# Substitutions in a nanobody against WalR

The target is the transcriptional regulatory protein WalR from Micromonospora, possibly a single domain of it.

Target sequence: MTLSQRPLDLPFTEFKLLVHLANRRGVPQSWQELLRTVWGTTDLLGGRDVVKSAIYRLRSRLASIPGGTNYLRTLRGVGYLMPDLPADQP

Starting nanobody, numbered sequentially along the chain: EVQLVESGGGLVQPGGSLRLSCAASGRTSSIYSVGWFRQAPGQEREFVALIRWRSGSTDYSDSAKGRFTISRDNAKNTVYLQMNSLKPEDTGVYFCAALAGRSLLQVYWGQGTQVTVSS

Every structure and outcome here is computed, and none rests on a binding measurement.

## R102L and L104I

Problem: What happens when CDR3 receives R102L and L104I?

Solution: The pair is predicted to be helpful and becomes the working design. Arg102 grazed target Asp88, whereas Leu102 grazes target Pro66. Leu104 lay along the target's tail from Leu85 to Asp88, and Ile104 keeps only Leu85. Binder Leu99 gains target Leu10, while binder Arg52 loses its salt bridge to target Asp9. These contacts do not explain the gain.

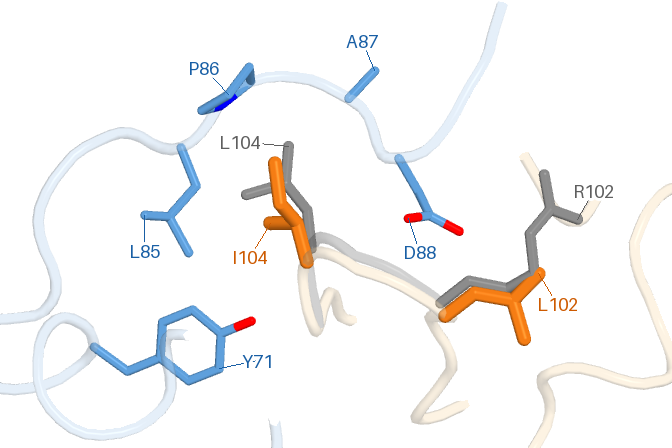
R102L and L104I near target Tyr71 and Leu85 to Asp88, with old side chains gray, new ones orange and target residues blue. In every panel, a dashed line is a polar contact in that particular model; a bond that most other predictions lack is treated as absent in the text.

## L50N and S103N

Problem: Does asparagine suit CDR2 and CDR3, as L50N and S103N?

Solution: The calculation strongly disfavors this mutant and cannot place it reliably. Leu50 rested against target Phe15, while Ser103 only brushed target Pro66 and Tyr71. A polar amide may cover the aromatic ring poorly, though either substitution could be responsible.

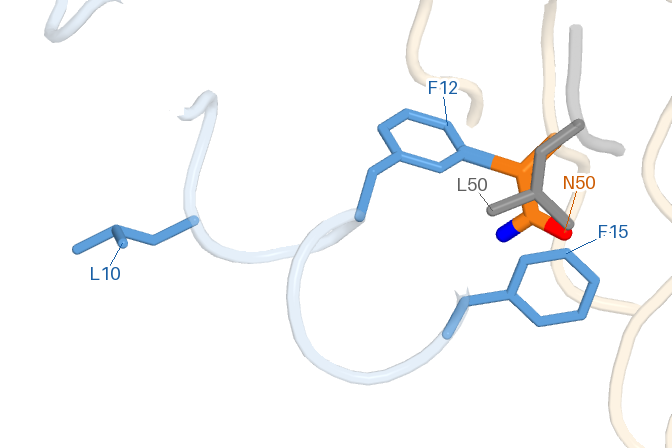
L50N beside target Leu10, Phe12 and Phe15.

## S55N and L105Y

Problem: How does S55N in CDR2 fare with L105Y in CDR3?

Solution: Together they are predicted to be very damaging, leaving the binding mode uncertain. Ser55 hydrogen-bonded to target Asp9, and Leu105 nestled among target Leu8, Ile65 and Tyr71. Tyrosine may be too large for that hydrophobic site, or asparagine may spoil the hydrogen bond.

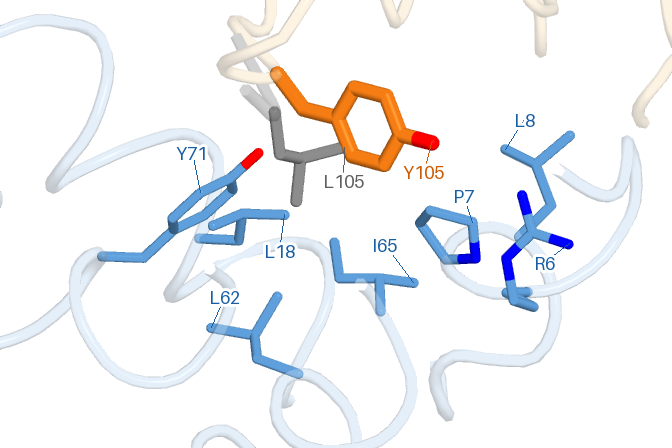
L105Y among target Leu8, Leu18, Ile65 and Tyr71.

## S33Y

Problem: What does S33Y do in CDR1?

Solution: It is expected to reduce affinity sharply. Ser33 made only slight contact with target Phe15, and no dependable complex emerges with tyrosine. The space probably accommodates a small side chain but not a ring.

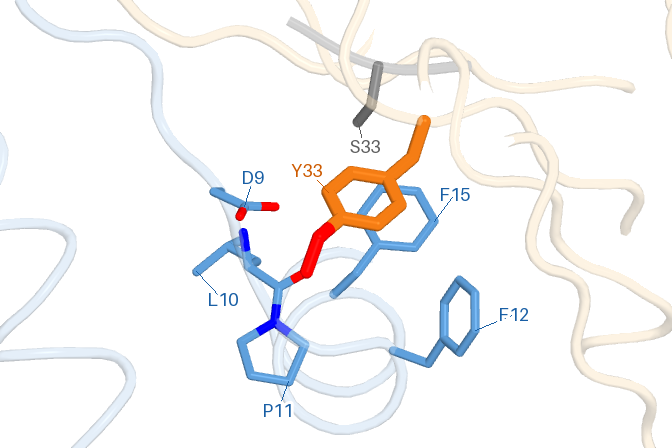
S33Y near target Leu10, Phe12 and Phe15.

## R27N and L99T

Problem: What follows from R27N in CDR1 and L99T in CDR3?

Solution: The mutant is predicted to be very harmful and has no well-defined fit. Arg27 had no stable partner, but Leu99 touched target Leu10, Phe15 and Leu18. Shorter, more polar threonine is the likelier cause, although it is not tested alone.

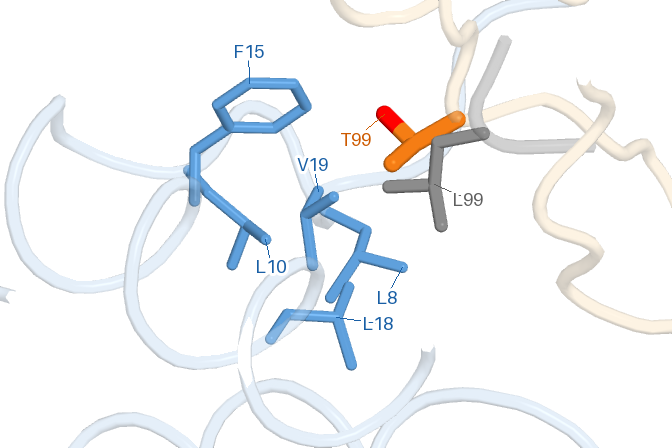
L99T facing target Leu10, Phe15 and Leu18.

## L50M and Q106F

Problem: What is the effect of L50M in CDR2 with Q106F in CDR3?

Solution: This combination is expected to hurt badly, and its docking is unreliable. Leu50 contacted target Phe15, and Gln106 skimmed target Arg25 and Leu85. Flexible methionine may fit less snugly, or phenylalanine may crowd a partly polar site.

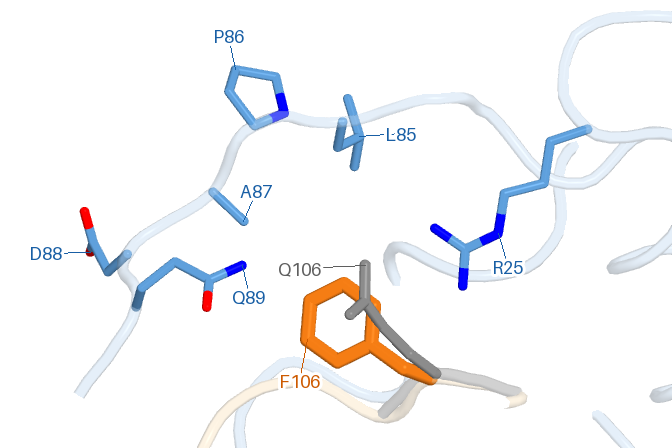
Q106F near target Arg25 and Leu85 to Gln89.

## Y32F and L102F

Problem: Does phenylalanine suit CDR1 and CDR3, as Y32F and L102F?

Solution: The calculation favors the pair, which joins the working design. Tyr32 contacted target Leu8, and Phe32, lacking the hydroxyl, also reaches target Leu3. Leu102 hardly met the target, but the Phe102 backbone hydrogen-bonds to target Asp88 and the backbone of target Leu3. Binder Ile104 also gains target Asp88. Both better hydrophobic packing and a reseated CDR3 may contribute.

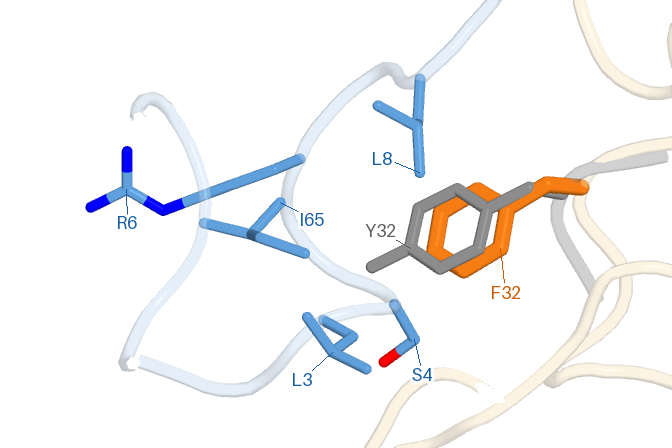
Y32F beside target Leu3, Arg6 and Leu8.

## F32L

Problem: What if CDR1 takes an aliphatic side chain, through F32L?

Solution: A large loss of affinity is predicted. Phe32 spanned target Leu3 and Leu8, whereas the leucine mutant finds no convincing position. Since both tyrosine and phenylalanine support a modelled complex, the ring's size or flatness appears to matter.

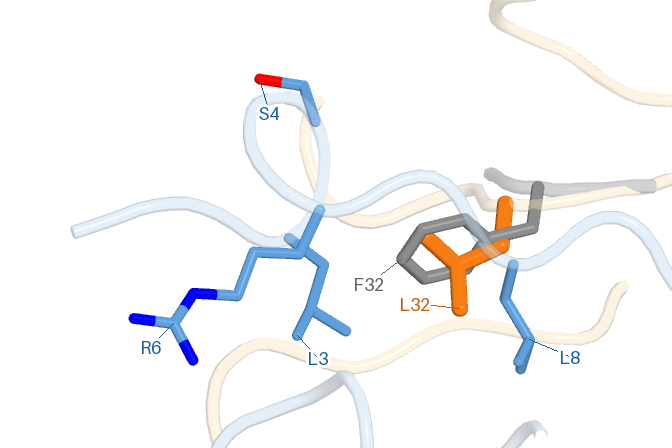
F32L near target Leu3, Ser4, Arg6 and Leu8.

## R52Y and F102Q

Problem: How do R52Y in CDR2 and F102Q in CDR3 perform?

Solution: They are strongly disfavored by the calculation, which settles on no clear complex. Arg52 lay against target Asp9 and hydrogen-bonded to the backbone of target Leu10, a role tyrosine may be unable to copy. Glutamine could in principle keep the backbone bonds of Phe102, but might reshape the loop.

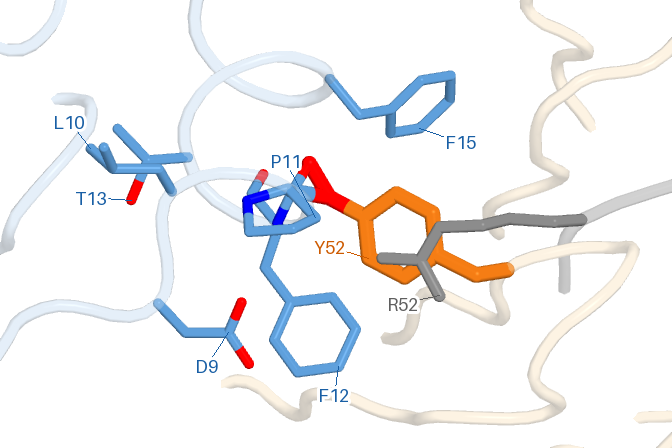
R52Y near target Asp9, Leu10 and Phe12.

## L50Y and I104L

Problem: What comes of L50Y in CDR2 with I104L in CDR3?

Solution: The pair is predicted to be highly damaging, with no trustworthy placement. Leu50 sat against target Phe12 and Phe15, and Ile104 against target Leu85 and Asp88. The starting design accommodated Leu104, so crowding by Tyr50 is the more plausible explanation.

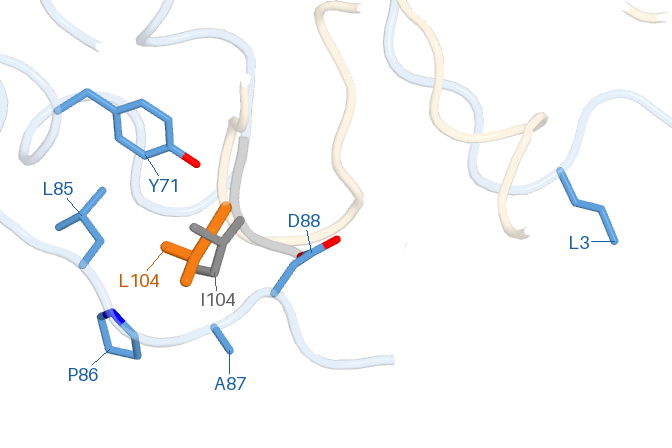
I104L beside target Tyr71 and Leu85 to Asp88.

## V107P

Problem: How does CDR3 respond to V107P?

Solution: Proline is expected to hurt greatly, and the complex becomes uncertain. Val107 leaned on Val19 and Ala22 in a target helix. Proline restricts the backbone and removes its amide hydrogen, which may distort the loop.

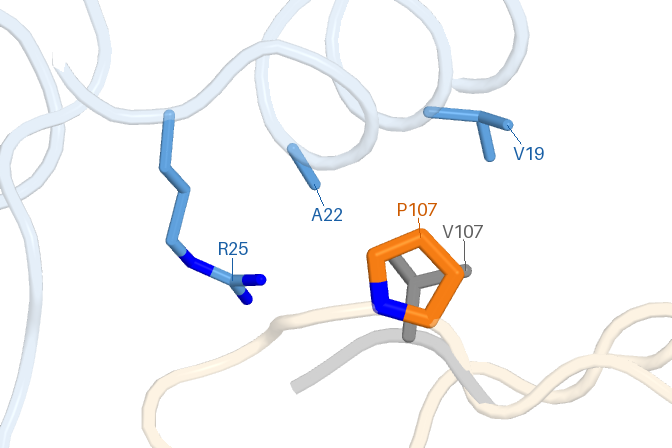
V107P, laid onto the earlier design's pose, near target Val19, Ala22 and Arg25.

## F32M and F102W

Problem: What results from F32M in CDR1 and F102W in CDR3?

Solution: Predicted affinity falls steeply, and no firm binding mode remains. Methionine removes the ring that met target Leu3 and Leu8, echoing F32L. Bulky tryptophan might also disturb the backbone bonds from Phe102 to target Leu3 and Asp88, but its share is unknown.

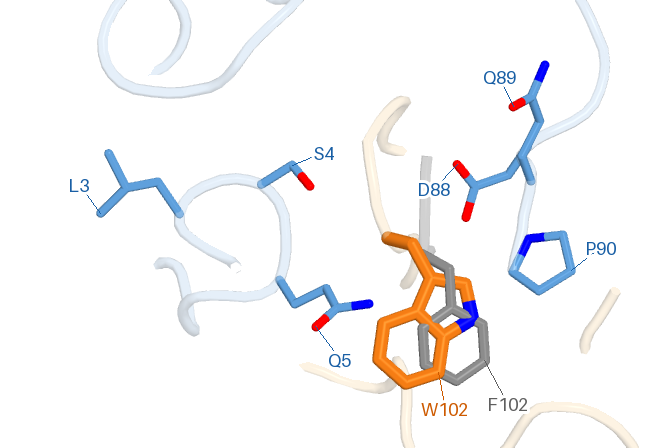
F102W near target Leu3, Ser4 and Asp88 to Pro90.

## D59N and L105I

Problem: What do D59N in CDR2 and L105I in CDR3 bring?

Solution: Though chemically modest, they are predicted to be very harmful, and the mutant docks without confidence. Asp59 touched target Phe12. Leu105 fitted among target Leu8, Ile65 and Tyr71, with a backbone hydrogen bond to Tyr71. Isoleucine branches nearer the backbone and may upset that fit, though the lost charge at binder position 59 could also matter.

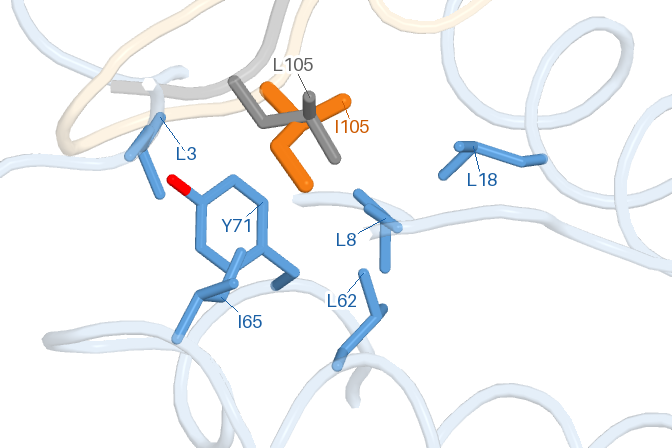
L105I, laid onto the earlier design's pose, among target Leu3, Leu8, Ile65 and Tyr71.

## S103Y

Problem: What does S103Y do in CDR3?

Solution: It is expected to enhance affinity and enters the working design. Ser103 hydrogen-bonded to the backbone of target Gln89. Tyrosine instead lies against target Thr2, Gln89 and Pro90, keeping the backbone bond to target Asp88, and its broad ring plausibly bridges the target's two ends. Binder Ile104 gains target Pro86, Leu105 trades target Ile65 for Leu3, and Gln106 hydrogen-bonds to target Arg25. Binder Glu44 loses a salt bridge to target Arg24.

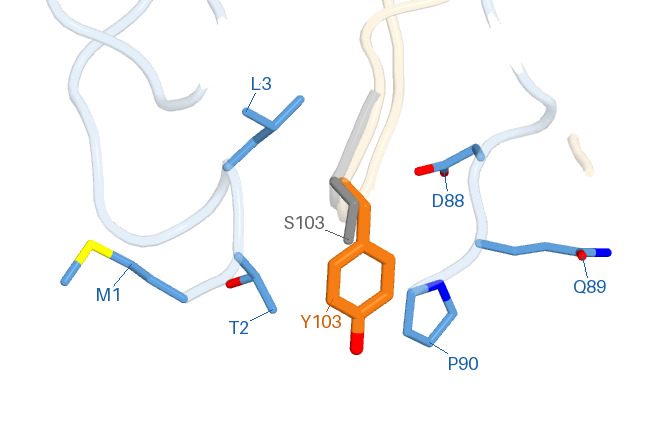
S103Y near target Thr2, Asp88, Gln89 and Pro90.

## L50G and Y108H

Problem: How does L50G in CDR2 fare with Y108H in CDR3?

Solution: The calculation heavily disfavors this mutant. Leu50 covered target Phe12 and Phe15, while glycine scarcely reaches Phe12. Tyr108 only grazed target Asp88, and histidine has no lasting contact. Binder Ser55 and Gln106 lose their hydrogen bonds to the target. New contacts, including binder Arg52 with target Phe12 and binder Glu44 with target Arg24, do not compensate. The gap left by leucine is the likely main cost.

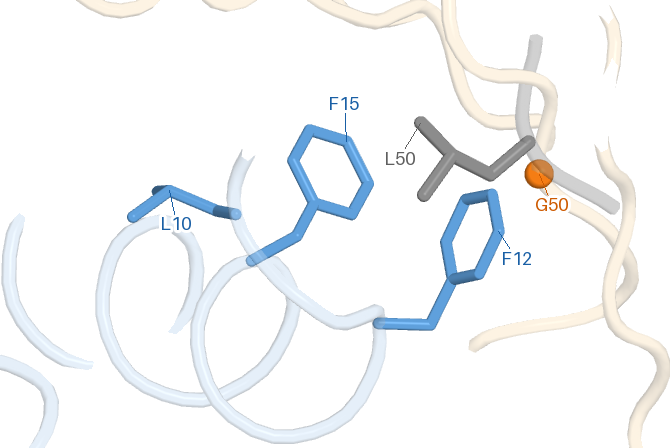
L50G facing target Leu10, Phe12 and Phe15.

## Y103D and L105Y

Problem: What happens when CDR3 receives Y103D and L105Y?

Solution: They are predicted to be severely damaging, with no credible complex. Aspartate removes the ring that met target Thr2, Gln89 and Pro90, and brings negative charge near target Asp88. Tyr105 may again overfill the site where leucine met target Leu3, Leu8 and Tyr71.

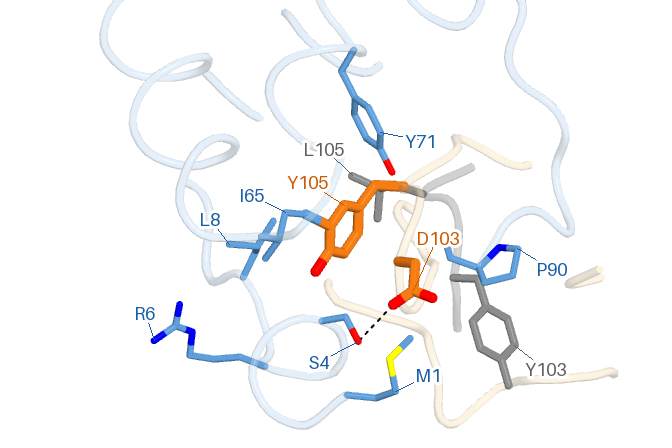
Y103D and L105Y near target Met1, Leu8, Ile65, Tyr71 and Pro90.

## What the predictions favor against WalR

The best design carries Y32F, R102F, S103Y and L104I. It is predicted to be far better than the start, with moderate confidence in its interface.

Final sequence: EVQLVESGGGLVQPGGSLRLSCAASGRTSSIFSVGWFRQAPGQEREFVALIRWRSGSTDYSDSAKGRFTISRDNAKNTVYLQMNSLKPEDTGVYFCAALAGFYILQVYWGQGTQVTVSS

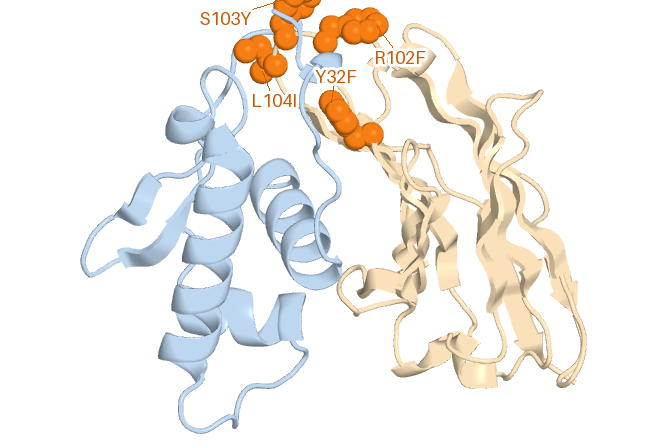
The final complex, with the target pale blue, the binder pale orange and side chains that differ from the start as orange spheres.

The predictions favor hydrophobic cover for the target helix running from Phe12 to Ala22, supplied by binder Phe37, Phe47, Leu50, Leu99, Val107 and Trp109. They also favor an aromatic ring at binder position 32 against target Leu3 and Leu8, and Tyr103 against the target's two ends. Binder Leu105 fills the site by target Tyr71, while Phe102 and Ile104 hold target Asp88 through their backbones. Polar support comes from binder Arg52 and Ser55 near target Asp9, Glu44 at target Arg36, Gln106 at target Arg25, and Arg27 at target Asp88.

The clearest things to avoid in the binder are F32L, S33Y and V107P, each strongly disfavored alone. Keeping leucine at binder positions 50, 99 and 105 also looks prudent, although every replacement there came with a second substitution.